User: The target is a DUF4219 domain-containing protein from Malvoideae.

Target sequence: MASSNAPSTCVPILTGIHYHVWAVKMKVYLRSLGLWKVVETDEEPSALSANPTLVQLKAYDEEMLKKDRALTCIHSGLAYHIFTSIMDLETPKGVWDKLKENMKEVI

Starting antibody Fv: VH: QVQLQQPGSELVRPGASVKLSCKASGYLKAVLTMHWVKQRPGQGLEWIGNIYYPYRIANYNEKFKRKATLTVDTSSNTAYMELSSLTSEDSAVYFCTVRPMYYWGQGTSVTVSS VL: DVVMTQTPLSLPVSLGDQASISCRSSQSHLEKNKNSYYHWYLQKPGQSPKLLIYKASNRFSGVPDRFSGSGSGTDFTLKISRVEAEDLGVYFCSQKFKMTFTFGGGTKLEIK

The two are predicted to dock like this:
């Protein structure tokens, strides 16, 4: 269960308006969780050797898990119709960049 | 270490249904999407579909849309696939796999026999 | 309908040989971004598939450096620089296009 001290309502829901407010708040939230880097760069951990130790396996998997956590955070901040428009993208960077592209203001 | 647990085999009669399970454990408990893959003996791999846990949205290969139903129980970290109206063509090994298809279960061998 | 054409269907080799396996996707207008989802797997008898190469060219954890993947657009290749006995089995390619996943028909790597 998530902590009641930091409820899921800390980030507004993107409905198609006020994108730049949403983006600033979501970026700050992701930074506070140590997750912004995987959204910004989509970096992968280094490949493991042929016979890795359990410690090495755990560290690799925990780093890969950060992408899943970031993706879940971004998804939870989207209205359903926006989520369905990007649900085929599997990386937090891919989603972030697509949202930015889709929500550009001409002005 | 094995993170996706599937039962080894199921023997079922033609026309019946079977519900296959896949339980995620360890650091794979944070699974977002579960995929299911079919392999008939001596044949290749066929993607059946997937289910996205947060919204319980299932996407199906059109070939399996009337055959398979995907569900998930997030409290037990277990995904299910129900196969209906079984025929001999449904005799196969069925795998669950995650991230997407980075980690695979050992598969459940389903045998449909009269 | 996306079709993955994998060649050859059977690849007999001697140990120590180089091996090359090809996959071609029927979809020619893939996205230009780096979200290509082409993967390579090895399946040994009685086992589940195991990931070798993801996103066309990245070796998965624990995969020996004699395996390499390459390609772009619709044409993708897996190479094994020196085949060892543990490399024998059936190789599959896969891709994601939009919301669906497709596997190639498989290539059996076997001893001459």
């Amino acid at each position: 269960m998530a902590s009641s001290n930091a409820p899921s309502t800390c980030v507004p829901i993107l409905t198609g308006i006020h994108y730049h407010v949403w983006a600033v708040k979501m970026k700050v939230y992701l930074r506070s969780l140590g997750l912004w880097k995987v959204v910004e760069t989509d970096e992968e951990p280094s490949a493991l050797s042929a016979n890795p130790t359990l410690v090495q396996l755990k560290a690799y998997d925990e780093e890969m898990l950060k992408k899943d956590r970031a993706l879940t955070c971004i998804h939870s901040g989207l209205a359903y119709h926006i989520f369905t428009s990007i649900m085929d993208l599997e990386t937090p960077k891919g989603v972030w960049d697509k949202l930015k592209e889709n929500m550009k203001e001409v002005i | 270490q094995v993170q996706l647990q599937q039962p080894g085999s199921e023997l079922v009669r033609p026309g019946a249904s079977v519900k296959l399970s896949c339980k995620a454990s360890g650091y794979l408990k944070a699974v977002l999407t579960m995929h299911w893959v079919k392999q008939r003996p001596g044949q290749g791999l066929e993607w059946i579909g997937n289910i996205y846990y947060p919204y319980r949205i299932a996407n199906y290969n059109e070939k399996f849309k009337r055959k398979a139903t995907l569900t998930v129980d997030t409290s037990s970290n277990t995904a299910y696939m129900e196969l209906s109206s079984l025929t001999s063509e449904d005799s196969a090994v069925y795998f669950c796999t995650v991230r997407p298809m980075y980690y695979w279960g050992q598969g459940t061998s389903v045998t449909v026999s009269s | 309908d996306v079709v993955m054409t994998q060649t050859p269907l059977s690849l007999p080799v001697s140990l120590g040989d180089q091996a090359s396996i090809s996959c071609r996707s029927s979809q020619s207008h893939l996205e230009k971004n780096k979200n290509s989802y082409y993967h390579w797997y090895l399946q040994k008898p009685g086992q589940s598939p195991k990931l070798l190469i993801y996103k066309a060219s990245n070796r998965f954890s624990g995969v020996p450096d004699r395996f390499s993947g390459s390609g772009s657009g619709t044409d993708f290749t897996l190479k094994i620089s020196r085949v060892e006995a543990e490399d024998l089995g059936v190789y599959f390619c896969s891709q994601k296009f939009k919301m669906t996943f497709t596997f190639g028909g498989g290539t059996k790597l076997e001893i001459k």

Reply: Every structure and binding effect here is a model's prediction, with nothing measured in an assay.

User: Number each chain sequentially, with H: for heavy, L: for light and no prefix for the target. The first mutation is R to E at position L:59, where arginine grazes A47. Would this variant bind less well than the starting parent sequence?

Reply: No, it is predicted to bind about as well, so the parent sequence stays. L:E59 finds no lasting contact, suggesting that charge matters little here.

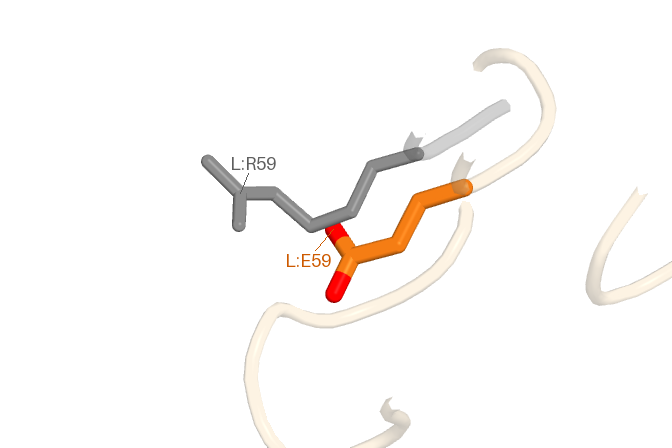
R to E at L:59, with the old side chain gray and the new orange; target residues, otherwise blue, are too distant to appear. Only one of the repeated predictions is pictured each time, with dashes for its possible hydrogen bonds; a bond that most other predictions lack is treated as absent in the text.

User: H:P100 rests against E90. Would P to R at position H:100 improve our hit?

Reply: Yes, a large predicted improvement, and this becomes the parent sequence. The pose shifts, and H:R100 forms a salt bridge with D68 while lying against K67 and E90. The acidic neighbors probably outweigh repulsion from K67.

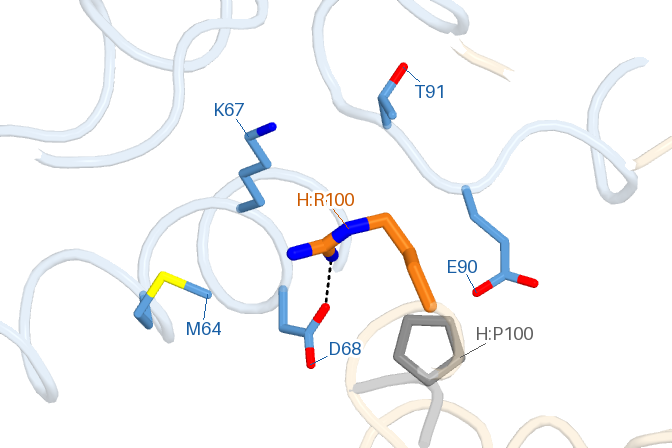
P to R at H:100, with K67, D68 and E90.

User: H:N50 only brushes E90. Would N to S at position H:50 hurt the grip?

Reply: Yes, modelled binding weakens. Serine makes no stable contact, and H:H35 loses its hydrogen bond to E90, so asparagine may help position a neighbor.

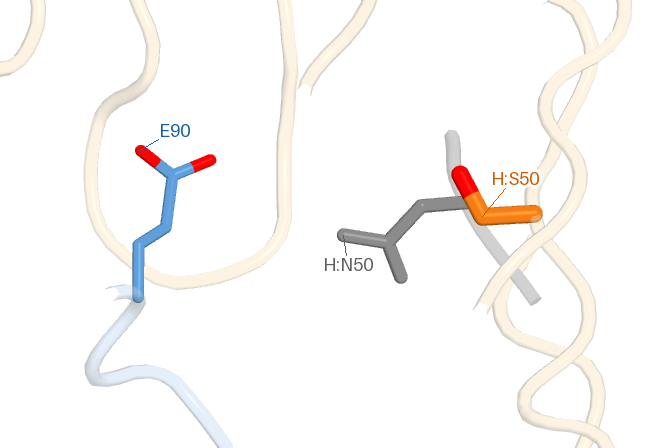
N to S at H:50, with E90.

User: Would R to H at position H:100, replacing the arginine paired with D68, bind less well than the parent sequence?

Reply: Yes, less well by prediction. Histidine hydrogen-bonds to D68 and E90, but being shorter and mostly neutral, it likely cannot replace the salt bridge.

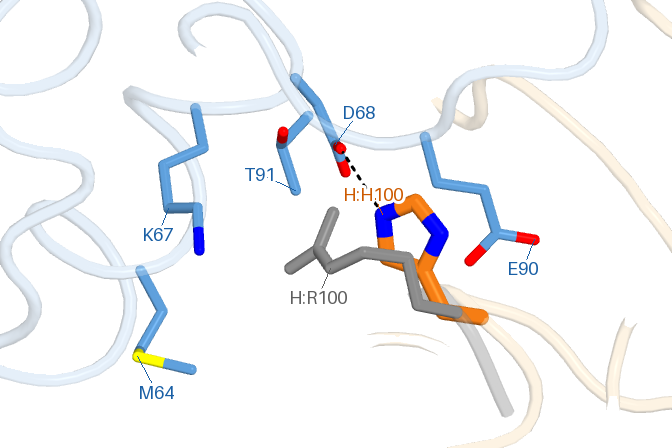
R to H at H:100, with K67, D68 and E90.

User: H:R100 stays, then. L:M99 lies against M87 and D88. Would M to L at position L:99 be an improvement?

Reply: No, a predicted setback. Leucine touches the same residues, but the H:H35 bond to E90 disappears. Its branched shape may fit less easily than flexible methionine.

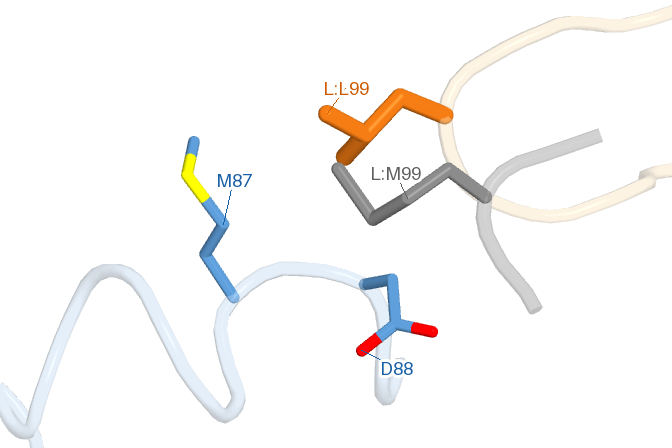
M to L at L:99, with M87 and D88.

User: H:Y55 sits against Y80 and F83. Would Y to M at position H:55 loosen the hold?

Reply: Yes, binding is expected to weaken. Methionine keeps both partners, which suggests that this aromatic patch prefers a flat ring to a flexible chain.

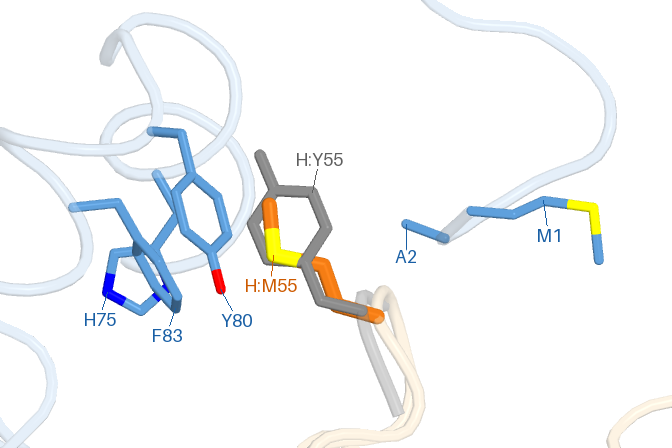
Y to M at H:55, with H75, Y80 and F83.

User: L:K55 forms a salt bridge with D42 and bonds to its backbone, though positive K67 is near. Would K to Y at position L:55 bind less well?

Reply: Yes, computed binding falls. Tyrosine merely skims T91. Losing the acidic partner apparently costs more than relieving the repulsion gains.

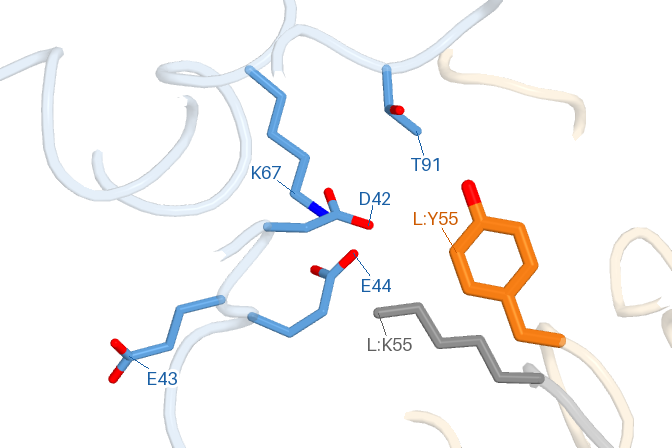
K to Y at L:55, with D42, E44, K67 and T91.

User: H:Y102 hydrogen-bonds to E44 and contacts M64. Would swapping in Y to D at position H:102 improve our hit?

Reply: No, a large predicted setback. Aspartate holds no contact and the pose moves. It probably lacks the reach for M64 and is repelled by E44.

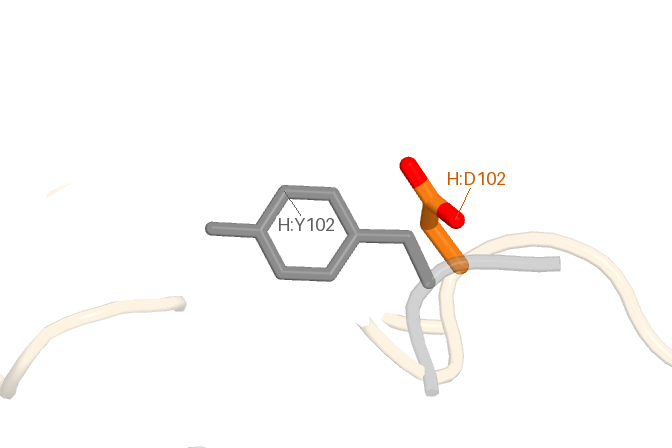
Y to D at H:102, with the old binder overlaid on the new pose and no target residue near enough to draw.

User: L:F60 lightly touches the target's Y60 and M64. Would F to Y at position L:60 hurt the grip?

Reply: Yes, predicted binding weakens sharply. Tyrosine settles against target Y60, while H:Y27 and H:L28 lose contacts around D61 and E62. The local contacts do not explain so large a cost for one hydroxyl.

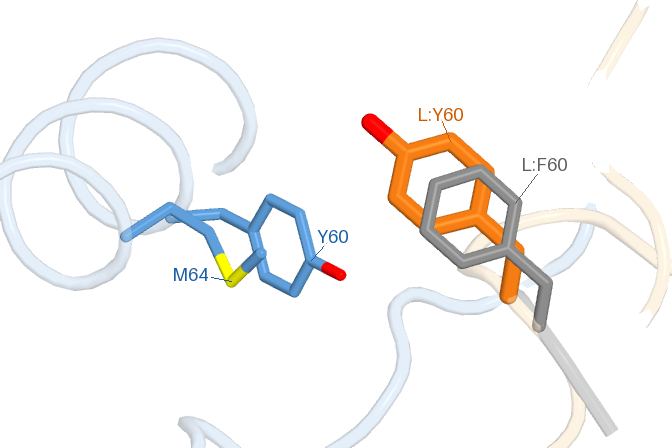
F to Y at L:60, with target Y60 and M64.

User: One variant combines A to Y at position H:30, Y to F at positions H:52 and H:55, and R to S at position H:99. Beforehand, H:A30 grazes L65, H:Y52 bonds to H75 and touches F83, H:Y55 meets Y80 and F83, and H:R99 pairs with D68. Would it bind less well?

Reply: No, it is predicted to bind better and becomes the parent sequence. In a shifted pose, H:Y30 lies against A2 and R69, its backbone bonding to T72. H:F52 contacts F83 and M87, H:F55 adds A79, and H:S99 hydrogen-bonds to D68. Broader packing may explain the gain, but no single mutation can be credited.

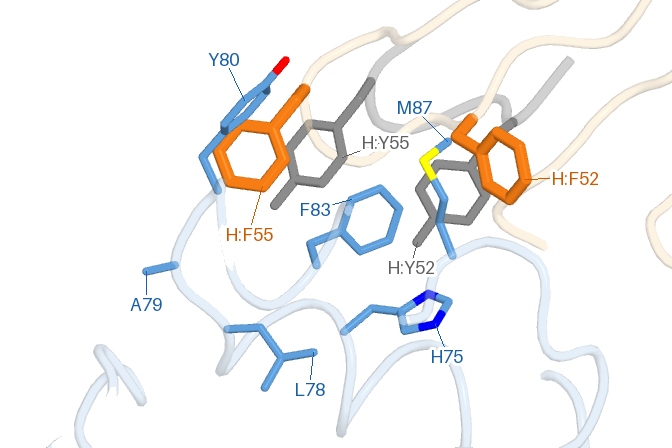
Y to F at H:52 and H:55, with H75, A79, Y80, F83 and M87.

User: Another combines P to F at position H:54, Y to I at position H:102, S to F at position L:61 and M to R at position L:99. Currently H:P54 touches F83, H:Y102 touches M64, the L:S61 backbone bonds to L48 and Y60, and L:M99 meets M87 and D88. Would this improve our hit?

Reply: No, a modelled setback. L:F61 nestles among L48, P52, L57 and Y60, and L:R99 keeps M87 and bonds to the T84 backbone. However, H:F54 trades F83 for S76, H:I102 hardly reaches M64, and the L:61 backbone bonds vanish. These losses may outweigh the gains, though the mutations' effects cannot be separated.

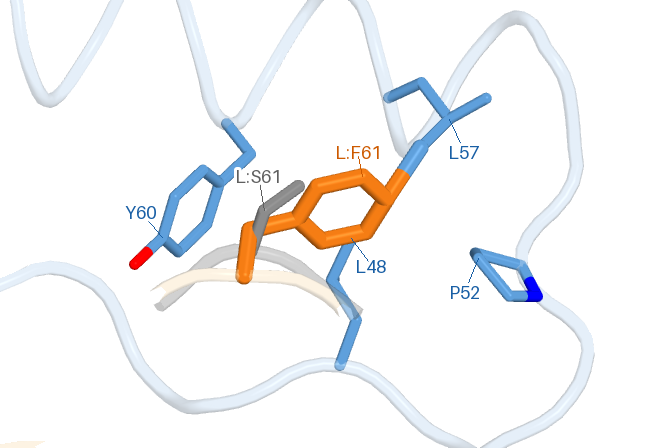
S to F at L:61, with L48, P52, L57 and Y60.

User: H:I57 contacts Y80, F83 and M87. Would I to V at position H:57 weaken the grip?

Reply: No, binding is expected to hold steady, and the parent sequence stays. Valine loses M87 but retains both aromatic partners, which seems sufficient.

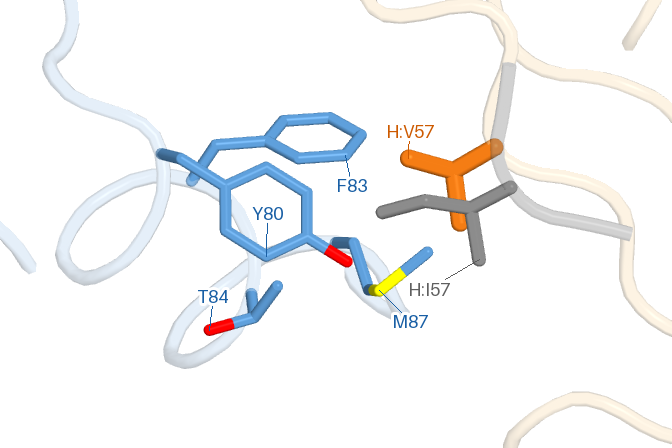
I to V at H:57, with Y80, F83 and M87.

User: H:Y30 touches A2 and R69 and bonds to T72. Would Y to W at position H:30 bind less well?

Reply: No, about as well by prediction, so tyrosine remains. Tryptophan gives up A2 but keeps R69 and the backbone bond to T72, so its extra bulk seems to add little.

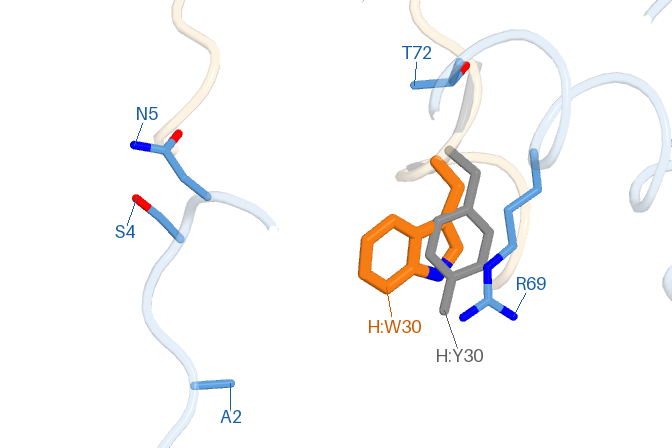
Y to W at H:30, with A2, R69 and T72.

User: H:L32 leans on T72. Would L to P at position H:32 improve on the parent sequence?

Reply: Yes, a predicted improvement, and it is carried forward. Proline sits against D68, L71 and H75. Its compact ring may fit this helical surface better and stiffen the binder's loop.

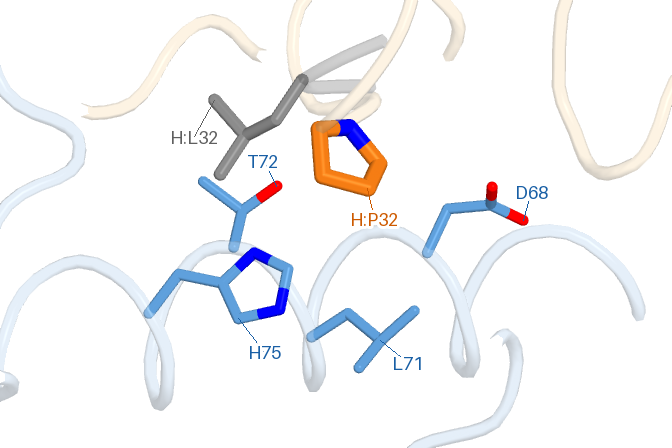
L to P at H:32, with D68, L71, T72 and H75.

User: Consider Y to K at position H:27, P to A at position H:32, I to M at position H:57 and N to F at position H:59. H:Y27 touches E62 and L65, H:P32 has those helix contacts, H:I57 meets Y80, F83 and M87, and H:N59 brushes M87. Would the grip suffer?

Reply: Yes, computed binding weakens. H:M57 keeps the same partners and H:F59 rests against M87, but H:K27 has no stable contact. H:A32 retains L71 and gains a backbone bond to T72 while losing D68 and H75. Reduced helix packing is a plausible cause, though no mutation is isolated.

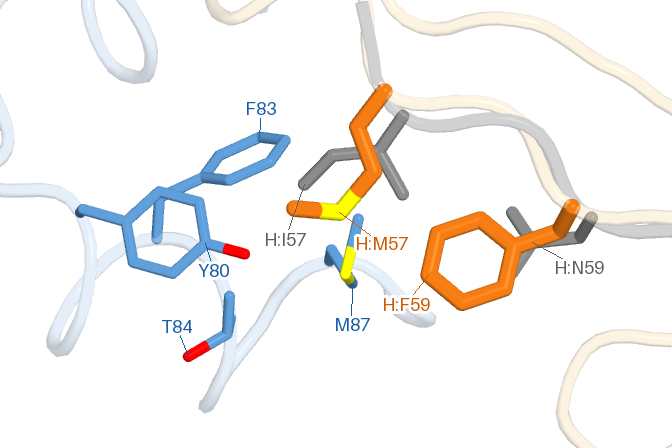
I to M at H:57 and N to F at H:59, with Y80, F83 and M87.

User: Which design is best overall?

Reply: The variant that introduces H:P32, which is predicted to bind far better than the start. It also carries H:Y30, H:F52, H:F55, H:S99 and H:R100.

Its sequence: VH: QVQLQQPGSELVRPGASVKLSCKASGYLKYVPTMHWVKQRPGQGLEWIGNIFYPFRIANYNEKFKRKATLTVDTSSNTAYMELSSLTSEDSAVYFCTVSRMYYWGQGTSVTVSS VL: DVVMTQTPLSLPVSLGDQASISCRSSQSHLEKNKNSYYHWYLQKPGQSPKLLIYKASNRFSGVPDRFSGSGSGTDFTLKISRVEAEDLGVYFCSQKFKMTFTFGGGTKLEIK

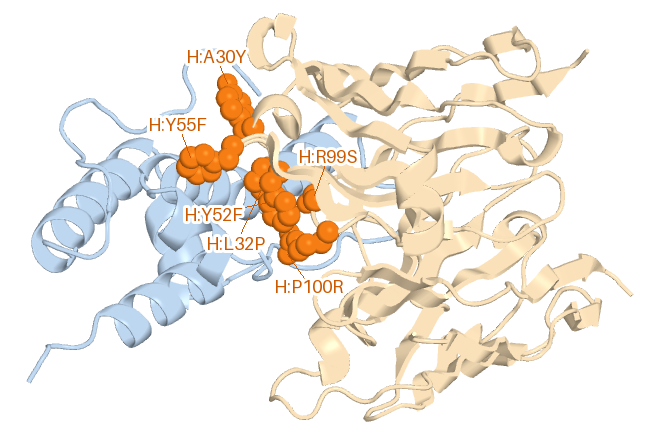
The final complex, with the target pale blue, the binder pale orange and side chains changed from the start as orange spheres.

User: What does this target want from a binder?

Reply: The predictions favor positive side chains facing its acidic residues: above all H:R100, between E44 and D68, and also L:K55, near D42 and E44. Along the helix from D68 to H75, they favor proline at H:32, with either tyrosine or tryptophan at H:30. The Y80, F83 and M87 patch suits hydrophobic partners: rings at H:52 and H:55, isoleucine or valine at H:57, and methionine at L:99.

Around M64, they favor keeping H:Y102 and L:F60, where aspartate and tyrosine, respectively, are the costliest replacements. They also argue against serine at H:50, methionine at H:55, histidine at H:100, tyrosine at L:55 and leucine at L:99.